The target was DNA-directed RNA polymerase subunit Rpo5: MVDVSQHELVPEHTVLDEETLDGVLADYDIDRTELPKIKYKDPALPDNAEIGDVVEIVRDSRTTDEAVVYRLVIE

The starting design was a nanobody: QLQLVESGGGLVQAGGSLRLSCTASGSARSMGWFRQGPGKEREFVAVIIVSSGFTYYVDSVKGRFTISRDNAKNTLYLQMNSLKSEDTAVYYCAARDPDYYSKFDYWGKGTRVTVSS

The predicted pose of the binder on its target:
């Protein structure tokens, strides 16, 4: 049986705790509002995400490096 | 069980101001205001993240509404300025459990705001 629906094309999105986020923002010297955005209704979001949260997105790149990005959940 | 009690609603003239309050019985991760106008679905208004003080607003209220919180009183506020007839709604206070990454699971009964022209 071949089930292409289990394909790992959608990167993992996880809600970042506030302490870790503070560190990320400090390291980059940016405000939360300067992060790229993701809409609250985006189906890629985990069930526990809410407006104002920041999600960490880990992409399996086509290279050997993983790419980590952060997005602010908005309306 | 987190309990939320709103107050401060009423009748106000267009262009006027009103301040809503919401007293919480315990700690929350984030608190917010939602509203439901006549014949409409409930919509997001504003949120505050308790630990950081970060605030975010729906575009239609930016520059007119200010969400804030008094940590000592465990009380959430919504200062509403330059009110419009479109702001007429029942306003709900909502909160998320501090120990879990959950949705807004706790809600007040709401306070009515009517903006007359």
């Amino acid at each position: 049986m071949v089930d292409v629906s289990q394909h790992e094309l959608v990167p993992e999105h996880t809600v970042l705790d506030e302490e870790t986020l503070d560190g990320v923002l400090a390291d980059y010297d940016i405000d939360r509002t300067e992060l790229p955005k993701i809409k609250y209704k985006d189906p890629a979001l985990p069930d526990n995400a809410e407006i104002g949260d920041v999600v960490e997105i880990v992409r399996d790149s086509r290279t050997t490096d993983e790419a980590v990005v952060y997005r602010l959940v908005i309306e | 069980q987190l309990q939320l009690v709103e107050s401060g609603g009423g009748l106000v003239q267009a262009g006027g101001s009103l301040r809503l309050s919401c007293t919480a019985s315990g700690s929350a991760r984030s608190m917010g205001w939602f509203r439901q106008g006549p014949g409409k679905e409930r919509e997001f208004v504003a949120v505050i993240i308790v630990s950081s003080g970060f605030t975010y607003y729906v575009d239609s209220v930016k520059g007119r509404f200010t969400i804030s919180r008094d940590n000592a009183k465990n009380t959430l506020y919504l200062q509403m300025n330059s009110l419009k007839s479109e702001d007429t709604a029942v306003y709900y206070c909502a909160a998320r459990d501090p120990d879990y990454y959950s949705k807004f699971d706790y809600w007040g009964k709401g306070t009515r705001v009517t903006v007359s022209s």

All structures and outcomes here were computed rather than measured, and real binding may differ. Numbering is sequential along each chain, without an antibody scheme.

At the start, binder Phe44, Val47, Ile49 and Tyr56 covered a patch around target Ile51 and Gly52, while binder Phe54 lay against target Arg32, Thr33 and Leu72. Binder Arg29 and Arg96 formed salt bridges with target Asp53, and binder Tyr101, Lys103 and Phe104 held the target loop from Asn48 to Glu50.

## Step 1: position 49

With isoleucine 49 changed to threonine, binding was expected to decrease. Isoleucine had rested against target Glu18 and Gly52, whereas the smaller, polar threonine only grazed target Glu18 and Arg32, probably leaving the site underfilled.

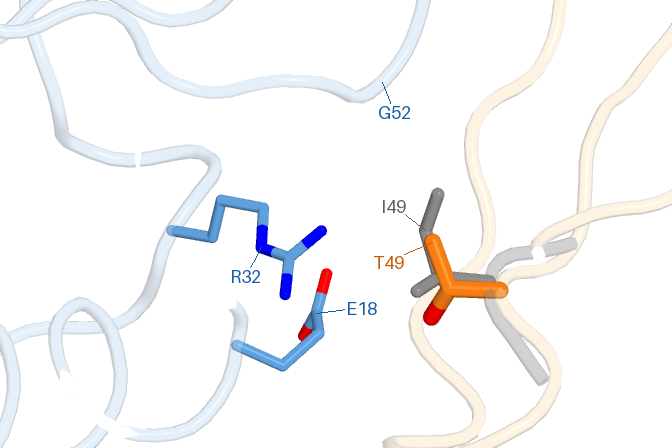
Isoleucine 49 (gray, old) to threonine (orange, new), with target Glu18, Arg32 and Gly52 in blue. Only one of the repeated predictions is pictured each time, with dashes for its possible hydrogen bonds; the text counts only contacts that most of the models share.

## Step 2: position 49

For isoleucine 49 to leucine, the prediction was poorer binding. Leucine kept target Gly52 but lost Glu18, suggesting that shape mattered even at equal size. The starting sequence remained the working design.

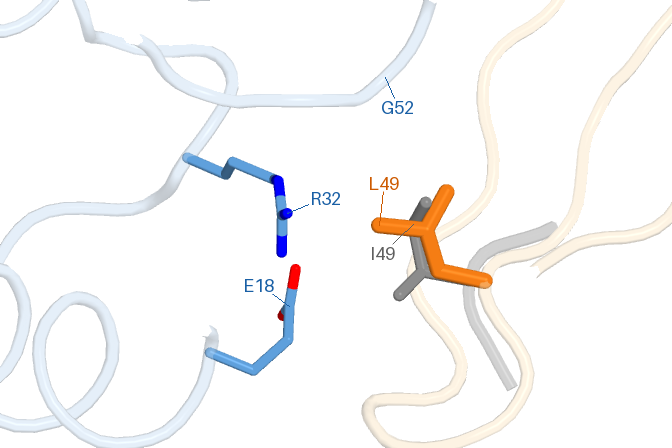
Isoleucine 49 to leucine, near target Glu18, Arg32 and Gly52.

## Step 3: position 54

Phenylalanine 54 to threonine was judged far worse in modelled binding. The ring had covered target Arg32, Thr33 and Leu72, a surface threonine is probably too small to span. The variant could not be placed reliably.

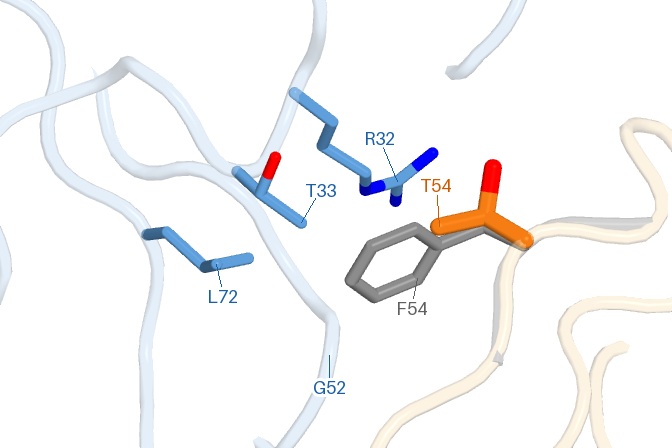
Phenylalanine 54 to threonine, overlaid on the earlier pose, with target Arg32, Thr33 and Leu72.

## Step 4: position 49

Edited from isoleucine 49 to tyrosine, the binder was predicted to bind more strongly. Tyrosine lay against target Arg32 and Gly52 and hydrogen-bonded to the Asp53 side chain and the backbone of Ile51 and Asp53. A ring with a polar tip apparently both filled the site and satisfied its polar groups. The edit was kept.

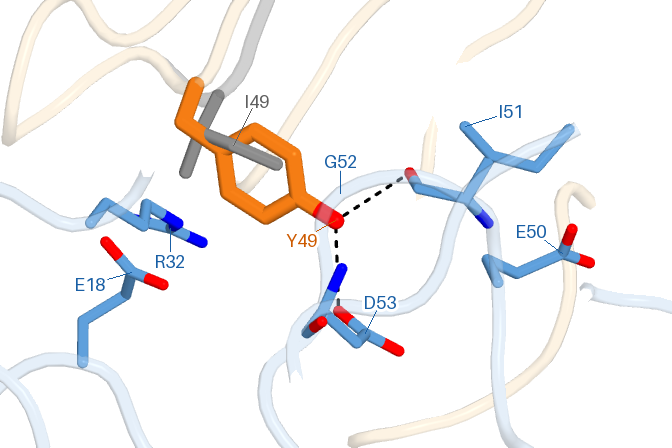
Isoleucine 49 to tyrosine, near target Arg32, Ile51, Gly52 and Asp53.

## Step 5: position 49

Tyrosine 49 to glutamine was predicted to cost affinity. Glutamine hydrogen-bonded to target Asp53 and the Gly52 backbone but lacked the ring's packing, so polar contacts alone seemed insufficient. Tyrosine stayed.

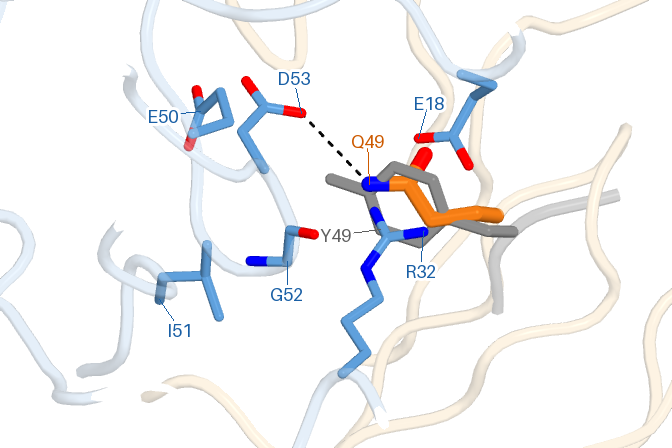
Tyrosine 49 to glutamine, near target Arg32, Gly52 and Asp53.

## Step 6: position 56

With tyrosine 56 to tryptophan, tighter binding was expected. Tyrosine had touched target Ile51, Ile74 and Glu75, bonding to the Glu75 backbone. Tryptophan kept Ile74 and reached target Thr33 and Leu72, while binder Val58 met Glu75. Broader nonpolar coverage plausibly outweighed the lost hydrogen bond. Trp56 joined Tyr49 in the working design.

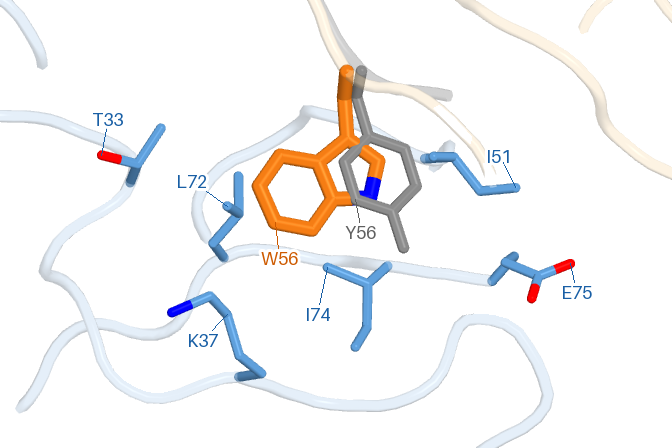
Tyrosine 56 to tryptophan, near target Thr33, Leu72, Ile74 and Glu75.

## Step 7: positions 29 and 101

After arginine 29 to glutamine and tyrosine 101 to alanine, binding was expected to stay about level. Position 29 gave up its salbridge-forming charge near target Asp53, position 101 remained marginal, and binder Tyr100 met target Asp17. Neither original side chain seemed essential, and neither edit was kept.

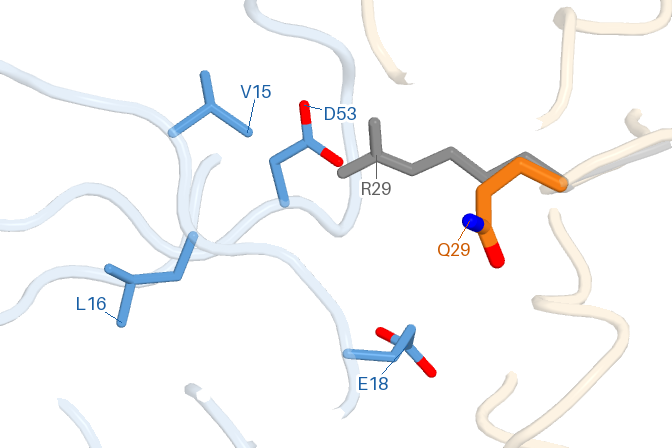
Arginine 29 to glutamine, near target Glu18 and Asp53.

## Step 8: positions 96 and 103

Arginine 96 to serine with lysine 103 to arginine gave poorer predicted binding. Serine lost the contacts with target Asn48 and Glu50 and the salt bridge to Asp53, while Arg103 still engaged target Tyr40, Ala49 and Glu50. Position 96 looked the likelier cause, though this pair alone could not establish that.

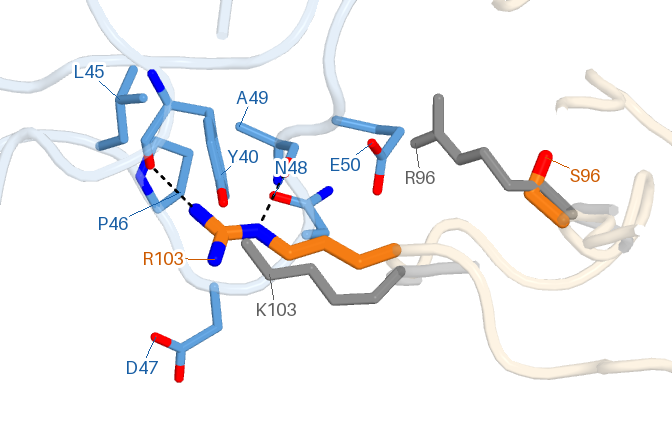
Arginine 96 to serine and lysine 103 to arginine, near target Tyr40, Asn48, Ala49 and Glu50.

## Step 9: position 49

Tyrosine 49 to glutamine, now alongside Trp56, was computed to bind worse than the working design. Glutamine again reached target Asp53 but gave up the packing against Gly52 and the bond to the Ile51 backbone.

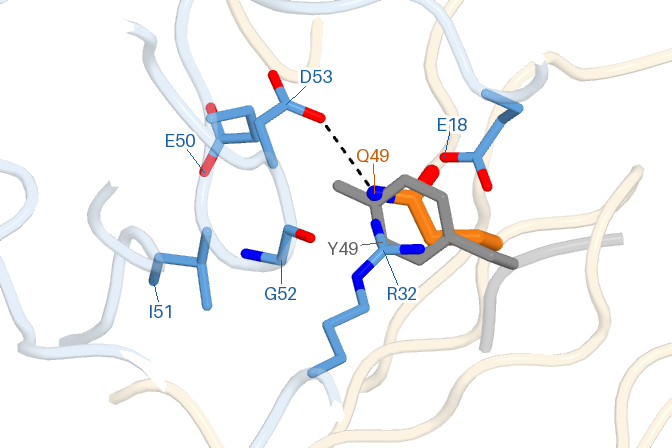
Tyrosine 49 to glutamine, near target Ile51, Gly52 and Asp53.

## Step 10: position 103

Edited only from lysine 103 to arginine, the binder was predicted to bind about as strongly. Arginine preserved the contacts with target Tyr40, Ala49 and Glu50 and added Asp47 and Asn48 without evident benefit. This pointed to the loss of binder Arg96 as the cost in step 8. Lysine stayed.

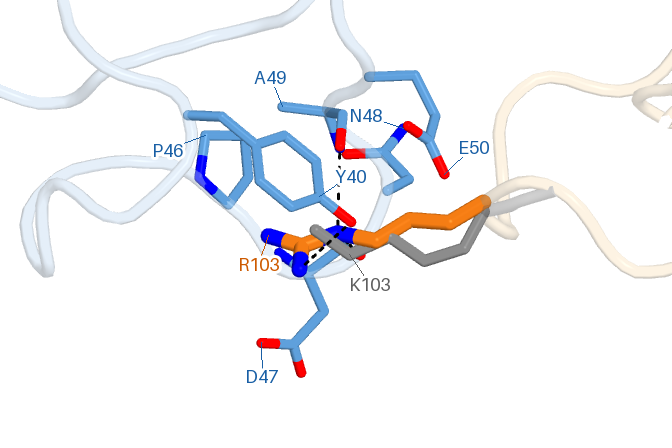
Lysine 103 to arginine, near target Tyr40 and Asp47 through Glu50.

## Step 11: positions 29 and 100

The variant with arginine 29 to tyrosine and tyrosine 100 to methionine was predicted to gain affinity. Tyr29 exchanged the salt bridge to target Asp53 for glancing contacts with Leu16, Asp17, Glu18 and Asp53. Position 100 had no stable contact before or after. The contacts did not explain the gain. Both edits were carried forward.

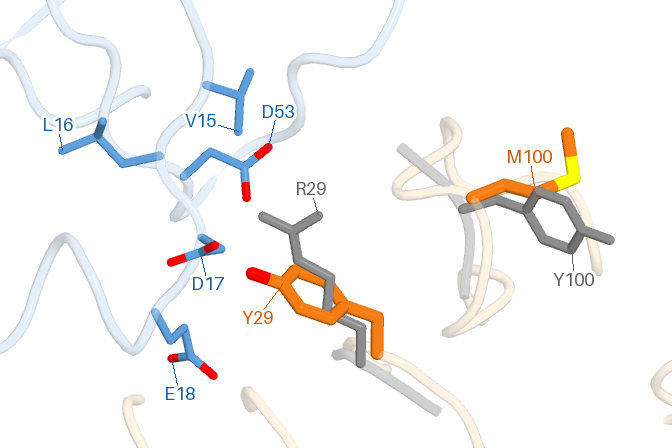
Arginine 29 to tyrosine and tyrosine 100 to methionine, near target Leu16, Asp17, Glu18 and Asp53.

## Step 12: positions 49 and 56

With tyrosine 49 to glutamine and tryptophan 56 to lysine, far weaker binding was expected. The pair removed the rings covering target Gly52 and the Leu72 and Ile74 surface. No dependable pose emerged, and the lysine's share of the loss remained unknown.

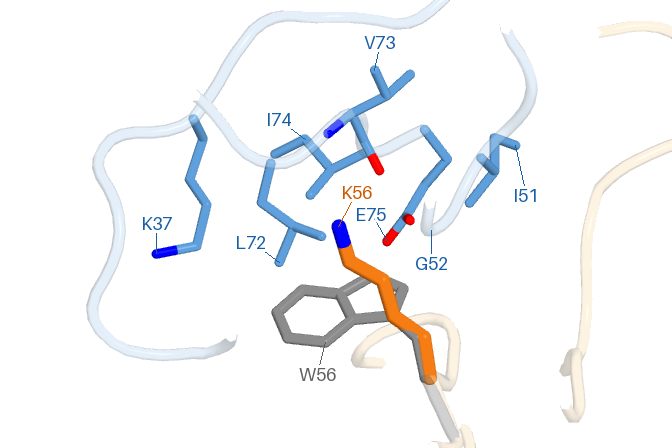
Tryptophan 56 to lysine, overlaid on the earlier pose, with target Lys37, Leu72, Ile74 and Glu75.

## Step 13: position 29

Once tyrosine 29 was changed to threonine, binding was expected to decrease. The light contacts with target Leu16 through Glu18 and Asp53 disappeared, hinting that the larger ring contributed despite its loose fit.

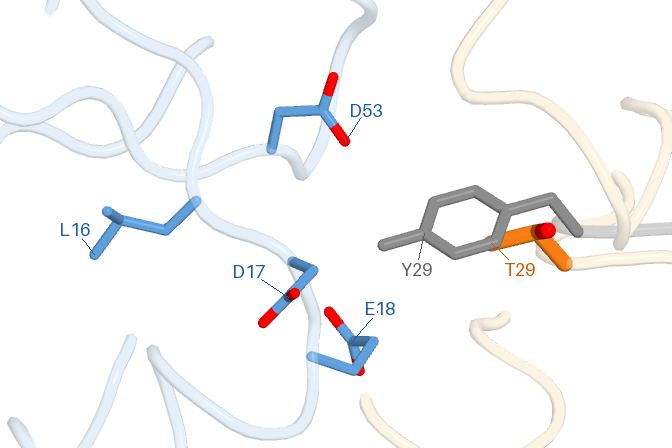
Tyrosine 29 to threonine, near target Leu16, Asp17, Glu18 and Asp53.

## Step 14: position 103

For lysine 103 to tyrosine, the computed result was poorer binding. Lysine had bonded to target Tyr40 and the Ala49 backbone and lain along Glu50, whereas tyrosine engaged only Asp47. This acidic loop may prefer a flexible, positive side chain.

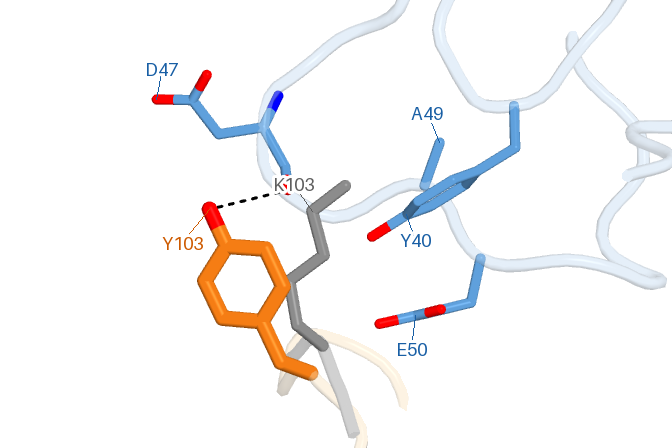
Lysine 103 to tyrosine, near target Tyr40, Asp47, Ala49 and Glu50.

## Step 15: position 47

Valine 47 to phenylalanine was judged far worse in predicted binding. Valine had only brushed target Ile51. The ring pressed against Ile51 and Gly52, but binder Tyr49, Ser52 and Phe54 each lost a contact, suggesting that its bulk displaced them.

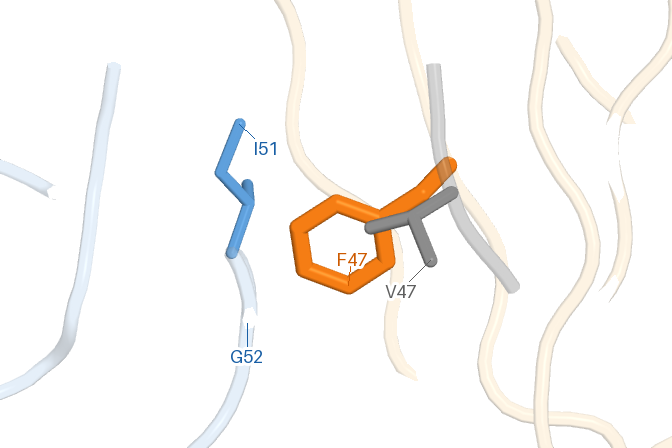
Valine 47 to phenylalanine, near target Ile51 and Gly52.

## Step 16: position 104

Edited from phenylalanine 104 to histidine, the binder was predicted to hold about as strongly. Histidine lost the packing and backbone hydrogen bond with target Glu50. Binder Lys103 left its partners for a salt bridge with target Asp47, and binder Tyr29 bonded to the target Glu18 backbone, perhaps compensating. Phenylalanine stayed.

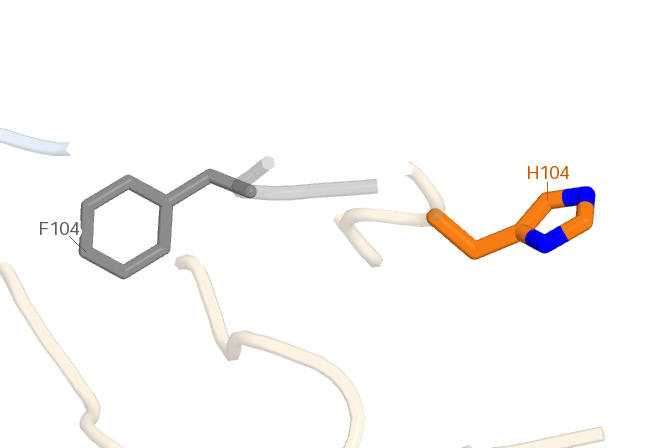
Phenylalanine 104 to histidine, with the old binder overlaid on the new pose.

## Step 17: positions 52 and 96

Serine 52 to histidine with arginine 96 to lysine brought a large predicted loss of affinity. Histidine bonded to target Asp22 in place of Glu18, while lysine retained target Glu50 and the Asp53 salt bridge. The contacts did not account for so large a drop, and neither edit was isolated.

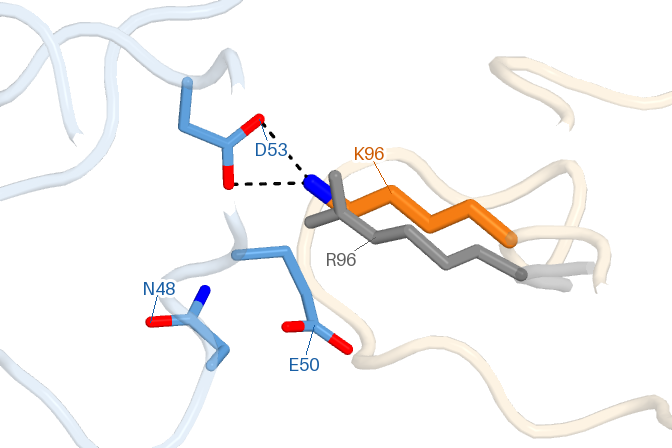
Arginine 96 to lysine, near target Asn48, Glu50 and Asp53.

## Step 18: position 49

With tyrosine 49 returned to isoleucine, looser binding was expected. Isoleucine touched only target Glu18 and could not replace the hydrogen bonds to Ile51, Gly52 and Asp53, consistent with step 4.

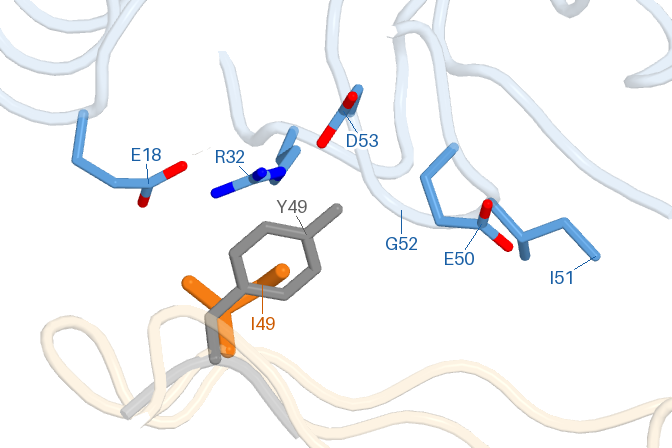
Tyrosine 49 to isoleucine, near target Glu18, Ile51, Gly52 and Asp53.

## Step 19: positions 49 and 104

After tyrosine 49 to arginine and phenylalanine 104 to lysine, binding was expected to fall sharply. Arg49 formed a salt bridge with target Asp53 but sat near the like charge of target Arg32. Lys104 lost target Glu50, and binder Lys103 lost its hold on Tyr40, Ala49 and Glu50. Either edit, or both, could have been responsible.

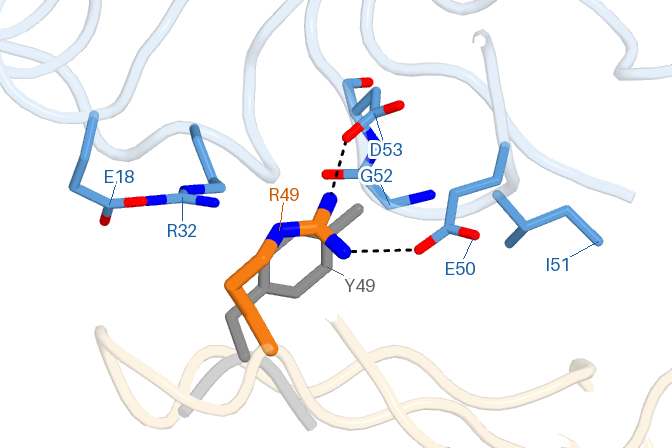
Tyrosine 49 to arginine, near target Arg32, Gly52 and Asp53.

## Final design

The best design carried Tyr29, Tyr49, Trp56 and Met100. It had a confidently modelled interface and was predicted to bind far better than the start: QLQLVESGGGLVQAGGSLRLSCTASGSAYSMGWFRQGPGKEREFVAVIYVSSGFTWYVDSVKGRFTISRDNAKNTLYLQMNSLKSEDTAVYYCAARDPDMYSKFDYWGKGTRVTVSS

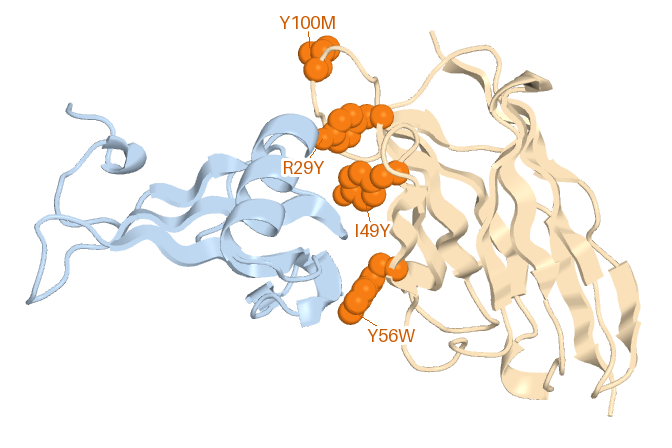
The final complex, with the target pale blue, the binder pale orange and the changed side chains as orange spheres.

The predictions favored an aromatic core on the binder. Tyr49 combined packing with hydrogen bonds along target Ile51 to Asp53, Phe54 covered target Arg32, Thr33 and Leu72, and Trp56 extended that surface to Ile74. Beside the core, they favored Arg96 against target Asp53 and lysine or arginine at 103 near target Tyr40 and Glu50. Tyrosine was preferred to threonine at 29, position 104 tolerated histidine, and the role of Met100 was unresolved.

They disfavored a bulky ring at 47, aliphatic or purely polar side chains at 49, small residues at 54 or 96, and tyrosine at 103. Positive charges at 49, 56 or 104, and His52 with Lys96, also fared badly, but were seen only in paired edits.